Antibody design against an AraC/XylS-type protein

The target is an HTH araC/xylS-type domain-containing protein from the Bacteroidota/Chlorobiota group, possibly just one domain of it.

Target sequence: MIALTGVSASRFVRNYRLEHAHQLLQNKVGTVSEIAYRVGYSSPAYFTKCFTEDYGISPSQVKKEV

Starting antibody Fv: VH: QVQLQQPGTELVNPGASLKMSCKTSGYTFTDYAMHWVKQTPGQGLEWIGAIIPRIGRISYSQKFKGKATLTTDTSSSTAYMQLSSLTSEDSAVYYCARNYFGSLGYWGQGTSVTVSS VL: QIVLTQSPSSLAVSVGEKVTLSCKSSQSLLDEDLGKSYLAWYQQKSGRSPKLLLHWASTRQSGVPDRFTGSGSGTDFTLTISSVKAEDLAVYYCQQGSSTPITFGGGTKLEIK

The two are predicted to dock like this:
Amino acid sequence: MIALTGVSASRFVRNYRLEHAHQLLQNKVGTVSEIAYRVGYSSPAYFTKCFTEDYGISPSQVKKEV
Amino acid sequence: QVQLQQPGTELVNPGASLKMSCKTSGYTFTDYAMHWVKQTPGQGLEWIGAIIPRIGRISYSQKFKGKATLTTDTSSSTAYMQLSSLTSEDSAVYYCARNYFGSLGYWGQGTSVTVSS
Amino acid sequence: QIVLTQSPSSLAVSVGEKVTLSCKSSQSLLDEDLGKSYLAWYQQKSGRSPKLLLHWASTRQSGVPDRFTGSGSGTDFTLTISSVKAEDLAVYYCQQGSSTPITFGGGTKLEIK
């Protein structure tokens, strides 16, 4: 996986989940916790950590801005 | 490791536009947001905006809407900021900084912009 | 937008003294799901770019000496330098990452007597 794309399998899944979560947050389709579970995280805290690490803005802030 | 390279100085005329670069290395460019910050003696540090290359999200501080335009070139791992209609109030140091959990973990050395009369 | 108020605006201390810098936020920076406050501290030496010291109020960036500690949650935050060295001469800024626009405090200038 890494040699073909330069992205590890775990990083690929993380990118996919966070992109999907971002769309759901923008469309206000649930709470932060509900969206975290929906995209495959078992912990809203860990979801928020990962989202903020990559995107620099919290999931709750994304919901508020739209 | 993580490096953000910016041009050191730019001397420009009032009314012109300036596009400055932030060349990155040492990480996967599309994985993290890139922030831009203005620094002046009188107003300190001001956040201009941020761009998330992977999803194309761009956010601007209201003060800088219409003044600053953020873009990226993913093939060269480079972020850009264009400042339009330059005035003396735009004279400042401008930083790019890579996101780190909503803080600014890695900074370029800054581009010092002087808008001459 | 969230206003950060730093105090004092400047101070002068001798090498070896303990320094405490304050940053107060107009709104809570706590993320209750994460259990962390979105507050960062930066050191900026003359002619240099800012350097991240701490994020999440108290989490030290790699390579930052342990004499720098952060504390506080919500709205009131403190950066402590336990024994100041001459190399700590700088301006110190706090920054919130809780909401856009991201904002900075006005800074505290630390001088050596």

The site is mostly helical and includes target R11, E19, H22, K49 and T52 to Y55, with loop residues such as S58 and E65. Numbering runs sequentially along each chain. All structures and binding effects are computed estimates, untested by experiment. Each variant is built on, and compared with, the best design so far.

1. What's the verdict on heavy-chain I52Y with light-chain D31Y and L34D? I52 rests on target Y55, D31 grazes target T48 and S58, and L34 meets target K49. Result: Unfavourable, with much weaker predicted binding. No reliable pose emerges, so the cause is unclear.

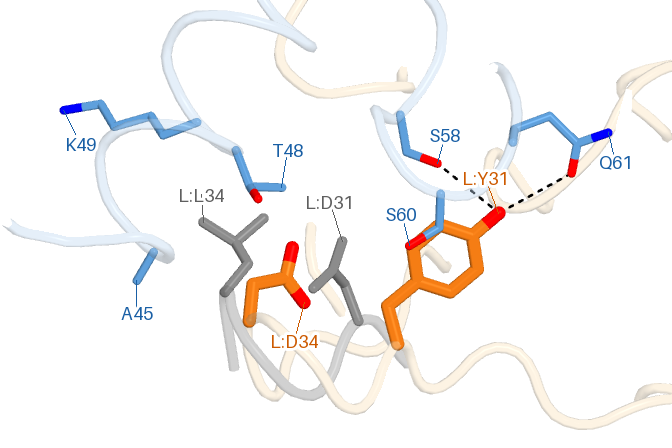
Light-chain D31Y and L34D (old side chains gray, new orange) with target T48, K49 and S58 (blue). These views use one predicted model apiece and draw its polar contacts as dashes; only those that persist from model to model count as bonds in the text.

2. Is heavy-chain G102A affinity-enhancing, affinity-reducing or affinity-neutral? The glycine brushes target T52 and G56. Result: Strongly affinity-reducing, by prediction. The complex is too uncertain to show why.

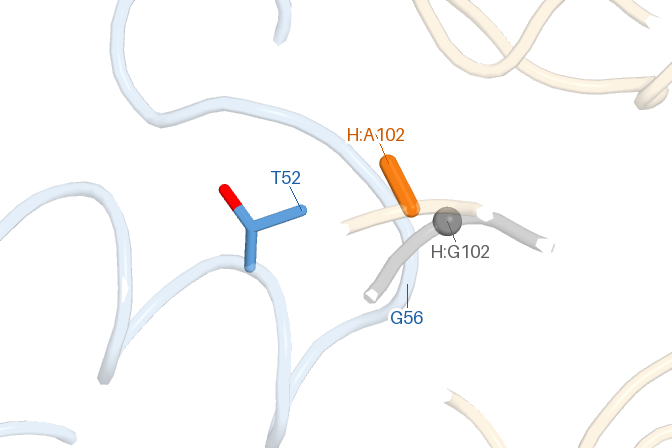
Heavy-chain G102A with target T52 and G56.

3. Does light-chain D33E make a better binder? The aspartate only skims target V32, S33, A45 and T48. Result: Yes, it is predicted to, and the swap is kept. Glutamate lies against target V32 and hydrogen-bonds to target S33, probably thanks to its longer reach.

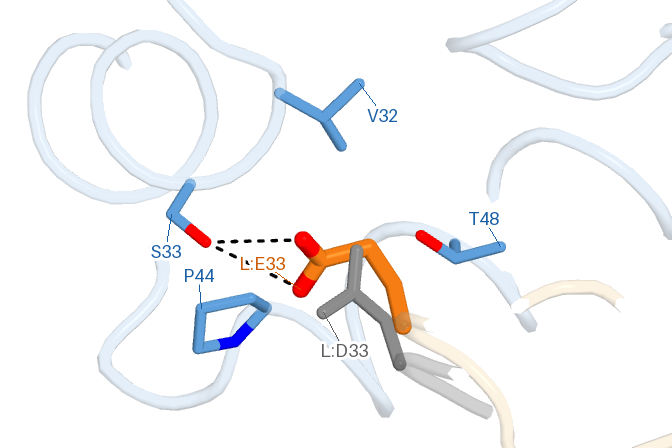
Light-chain D33E with target V32 and S33.

4. What's the verdict on heavy-chain I55F with light-chain S98Y? I55 nestles against target E19, H22 and Y55, while S98 grazes target S58 and Q61. Result: Unfavourable: predicted binding falls sharply. No dependable pose forms, and either new ring might crowd the interface.

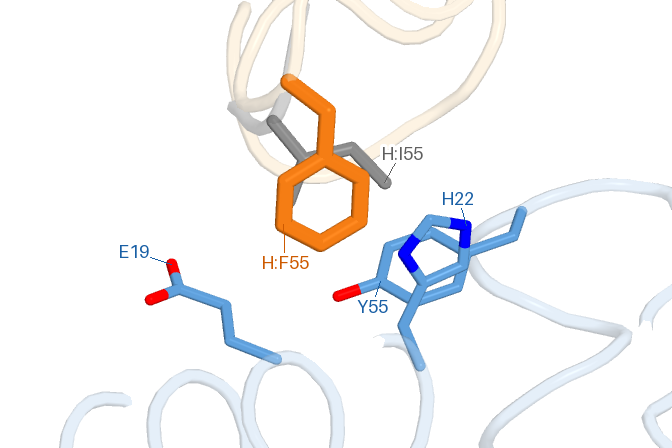
Heavy-chain I55F with target E19, H22 and Y55.

5. How do heavy-chain D31S and R57L with light-chain T100Y affect affinity? D31 forms a salt bridge with target R11, R57 bonds to target H22 and E65, and T100 hydrogen-bonds to that same E65. Result: Strongly affinity-reducing in the model. The pose is uncertain, plausibly because the charges needed for salt bridges are gone.

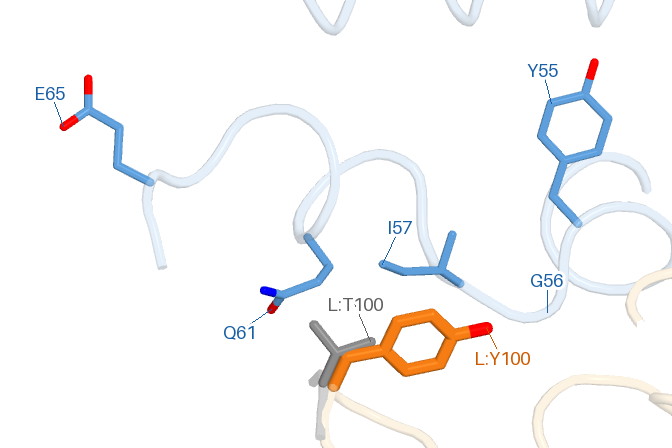
Light-chain T100Y with target Q61 and E65.

6. Do heavy-chain R54K and light-chain S98I improve the binder? R54 lies against target N15 and E19, and S98 skims target S58 and Q61. Result: No, a far worse one is predicted. Although lysine keeps the charge, no trustworthy pose results, and neither swap can be singled out.

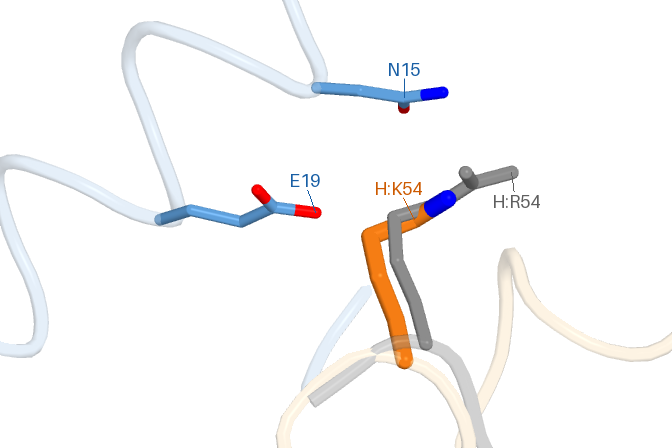
Heavy-chain R54K with target N15 and E19.

7. What's the verdict on heavy-chain A33L and I55F? Both original residues touch target Y55. A33 also shares a backbone hydrogen bond with target D54, and I55 meets target E19 and H22. Result: Unfavourable, with much weaker binding expected. The placement is unresolved, perhaps because room around target Y55 is limited.

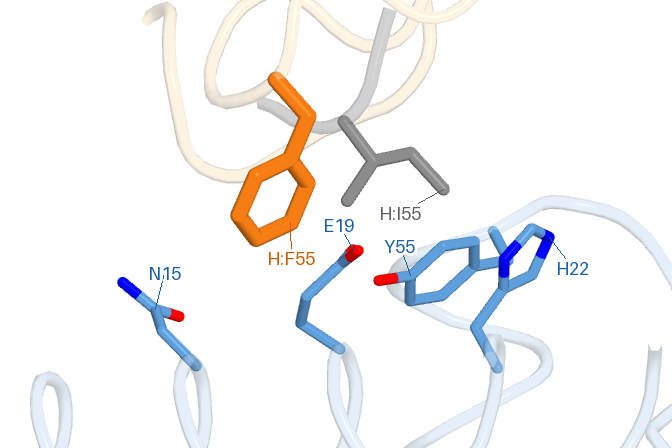
Heavy-chain I55F with target N15, E19, H22 and Y55.

8. Do heavy-chain I55A and light-chain Y38H and S98R raise, lower or preserve affinity? I55 contacts target E19, H22 and Y55. Y38 hydrogen-bonds to target T52 and touches target S58, which S98 grazes. Result: Predicted affinity drops steeply. R98 hydrogen-bonds to target S58 and S60, but A55 and H38 scarcely reach the target, and heavy-chain R57 trades its salt bridge with target E65 for one with E19. Lost packing probably outweighs the gains.

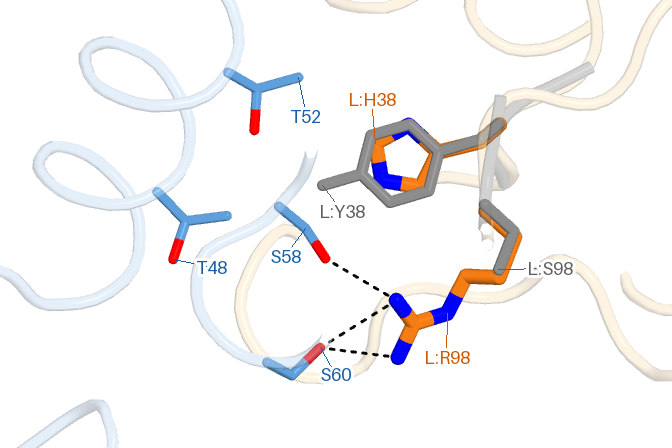
Light-chain S98R and Y38H with target T52, S58 and S60.

9. Does heavy-chain G102A make a better binder with light-chain E33 now present? The glycine still brushes target T52 and G56. Result: No, a far worse one, as modelled. Alanine makes the same faint contacts, leaving the loss unexplained.

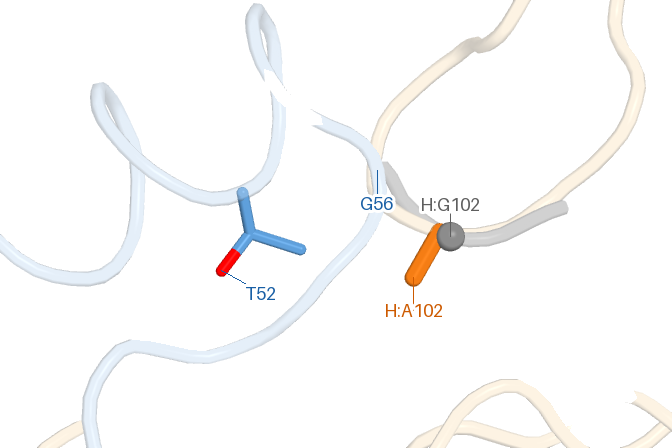
Heavy-chain G102A beside target T52 and G56.

10. What's the verdict on heavy-chain Y32Q and I52V with light-chain Y38N? Y32 leans on target E53, I52 on target Y55, and Y38 on target T52 and S58. Result: Unfavourable, with far weaker computed binding. V52 keeps its contact, but Q32 only grazes the target, N38 disengages, and light-chain W56 leaves target K49. Despite new light-chain contacts elsewhere, losing aromatic packing seems costly.

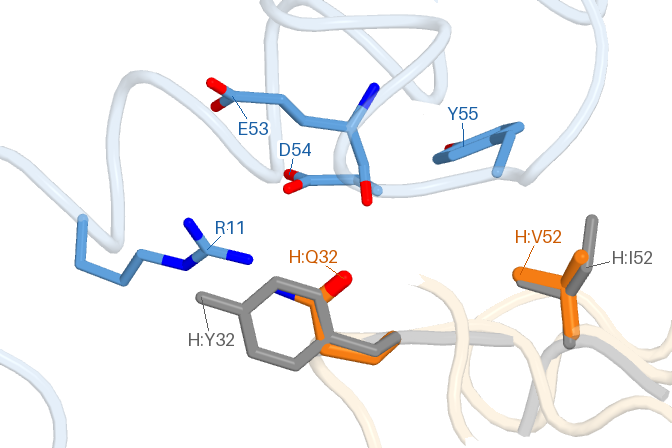
Heavy-chain Y32Q and I52V with target E53, D54 and Y55.

11. Is light-chain A57V affinity-enhancing, affinity-reducing or affinity-neutral? The alanine has no stable target contact. Result: Roughly affinity-neutral, by prediction, and not kept. Valine makes no lasting contact either, which probably explains this.

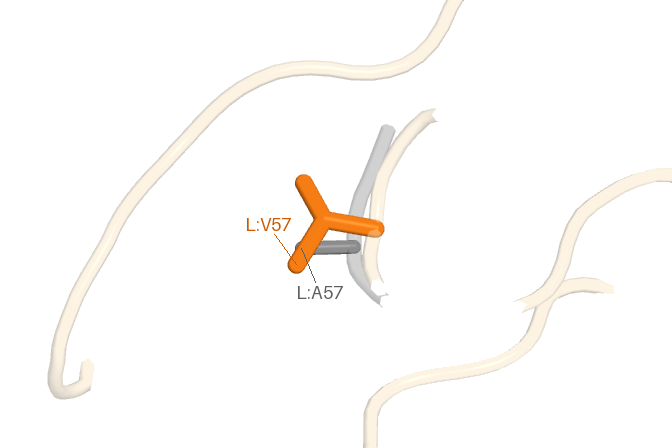
Light-chain A57V, with no target residue close enough to draw.

12. Does heavy-chain G102A with light-chain L30F and K36E make a better binder? G102 skims target T52 and G56, while L30 and K36 lack steady target contacts. Result: Yes, predicted binding improves, and all three are kept. Their contacts stay the same, and light-chain Y38 loses its hydrogen bond to target T52, so contacts do not explain the gain. Since G102A alone fares badly, its effect may depend on the light-chain swaps or be outweighed by them.

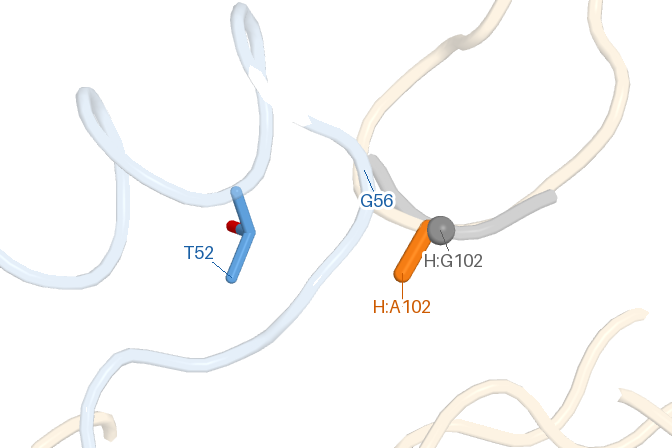
Heavy-chain G102A near target T52 and G56.

13. What's the verdict on heavy-chain D31G and Y32D with light-chain L34V? D31 pairs with target R11, Y32 meets target E53, and L34 rests on target T48 and K49. Result: Unfavourable, with much weaker modelled binding. No reliable pose appears. Removing a salt bridge and placing an acid near target E53 could both contribute.

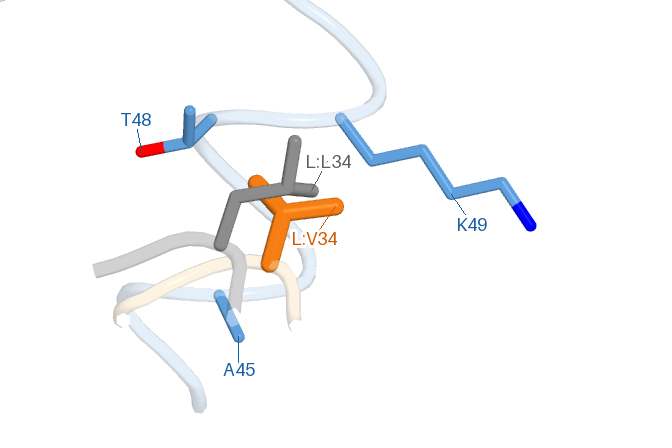
Light-chain L34V with target A45, T48 and K49.

14. How do heavy-chain A33E and light-chain Y38F affect affinity? A33 contacts target D54 and Y55, and Y38 lies against target T52 and S58. Result: They are predicted to be strongly affinity-reducing. The pose is uncertain, though the glutamate might be crowded, or repelled by target D54.

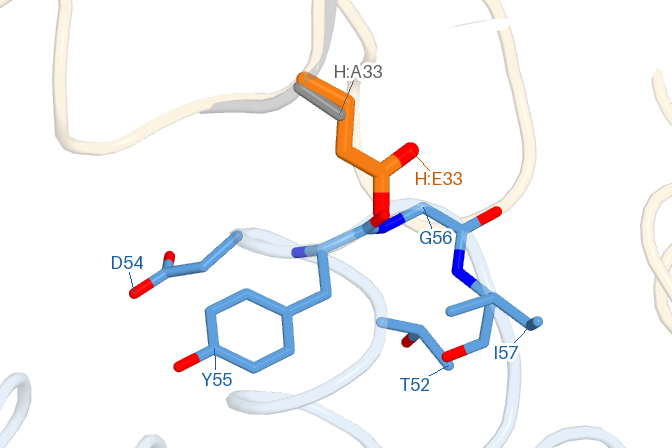
Heavy-chain A33E, laid onto the earlier design's pose, with target D54 and Y55.

15. Do light-chain W56E and T100L improve the binder? W56 presses against target K49, and T100 hydrogen-bonds to target Q61 and E65. Result: No, a far worse one is expected. No convincing pose forms, possibly for want of the tryptophan ring, the threonine hydroxyl or both.

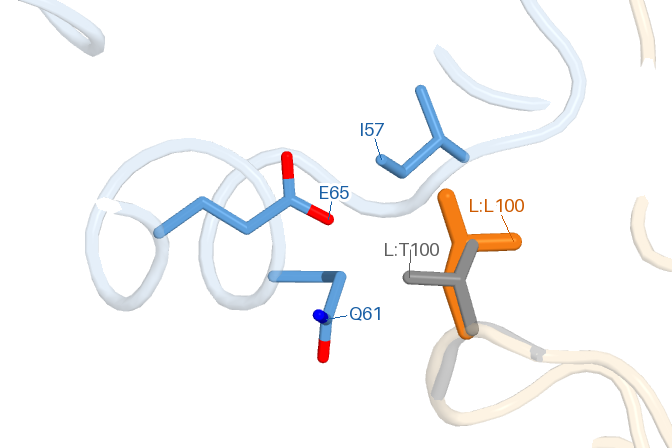
Light-chain T100L, laid onto the earlier design's pose, with target Q61 and E65.

16. What's the verdict on heavy-chain Y100H with light-chain I102N? Neither original residue holds a steady target contact. Result: Favourable: predicted binding improves, and both are kept. Neither new residue engages the target, and light-chain T100 loses its hydrogen bond to target Q61. The contacts offer no explanation, so the benefit may be indirect.

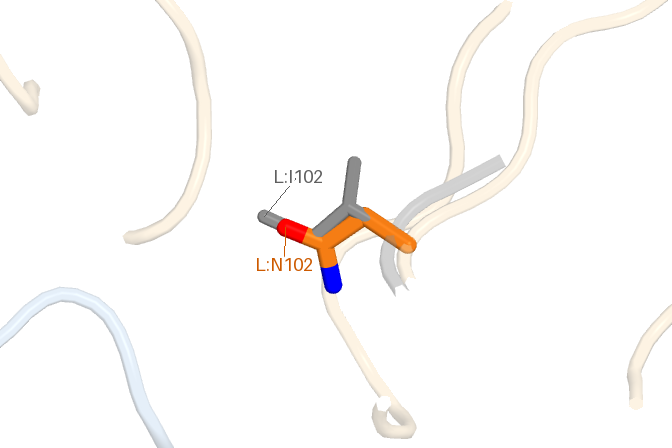
Light-chain I102N, with no target residue close enough to draw.

17. Do heavy-chain Y32F and light-chain L34Q raise, lower or preserve affinity? Y32 touches target E53, and L34 touches target T48 and K49. Result: Computed affinity falls sharply. Those contacts persist, F32 also reaches target D54, Q34 hydrogen-bonds to the backbone of target K49, and further bonds form elsewhere. These gains leave the drop unexplained.

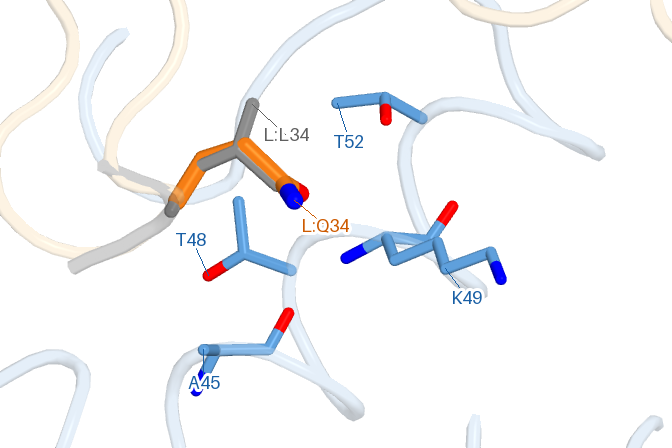
Light-chain L34Q with target T48 and K49.

18. Do heavy-chain D31F, I55V and F101M make a better binder? D31 pairs with target R11, I55 meets target E19, H22 and Y55, and F101 covers target K49 and E53. Result: No, a far worse one is predicted. V55 and M101 keep the same partners, while F31 lies against target V7, R11 and N15. Losing the salt bridge to target R11 may matter, even though heavy-chain R54 gains one with target E19.

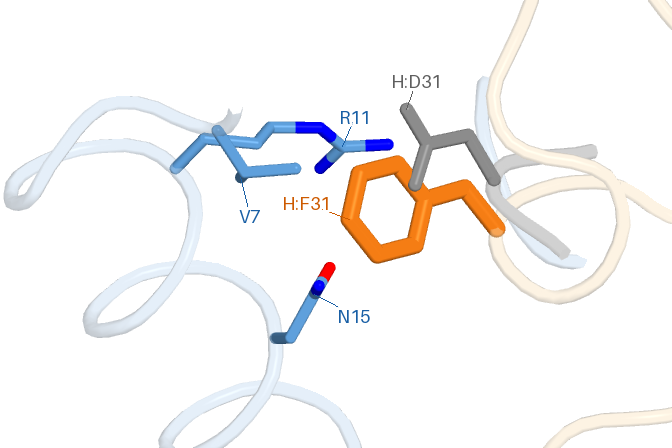
Heavy-chain D31F with target V7, R11 and N15.

The best design overall is variant 16, predicted to bind far better than the start, with a confidently modelled interface. It carries heavy-chain Y100H and G102A, and light-chain L30F, D33E, K36E and I102N.

Final sequence: VH: QVQLQQPGTELVNPGASLKMSCKTSGYTFTDYAMHWVKQTPGQGLEWIGAIIPRIGRISYSQKFKGKATLTTDTSSSTAYMQLSSLTSEDSAVYYCARNHFASLGYWGQGTSVTVSS VL: QIVLTQSPSSLAVSVGEKVTLSCKSSQSLFDEELGESYLAWYQQKSGRSPKLLLHWASTRQSGVPDRFTGSGSGTDFTLTISSVKAEDLAVYYCQQGSSTPNTFGGGTKLEIK

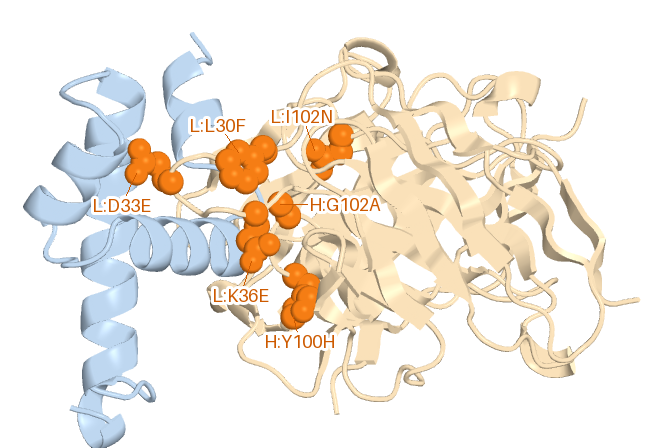
The final complex, with the target pale blue, the binder pale orange and changed side chains as orange spheres.

What does this target want from a binder? In the heavy chain, the predictions favour an acid at 31 for target R11, arginine at 54 for target N15 and E19, and arginine at 57 for target H22 and E65. Small A33 and aliphatic I52 and I55 surround target Y55, aromatic Y32 and F101 cover target E53, and N99 hydrogen-bonds to the target backbone.

In the light chain, they favour glutamate at 33 reaching target V32 and S33, the only gain traced to a single swap. Leucine at 34 and tryptophan at 56 suit target K49, tyrosine at 38 suits target T52 and S58, and threonine at 100 bonds to target E65.

The predictions argue against adding bulk around target Y55, removing salt bridges or stripping aromatic contacts, although that evidence comes from combined swaps. They favour preserving this core while exploring loop positions with little target contact, and extra contacts alone do not ensure stronger predicted binding.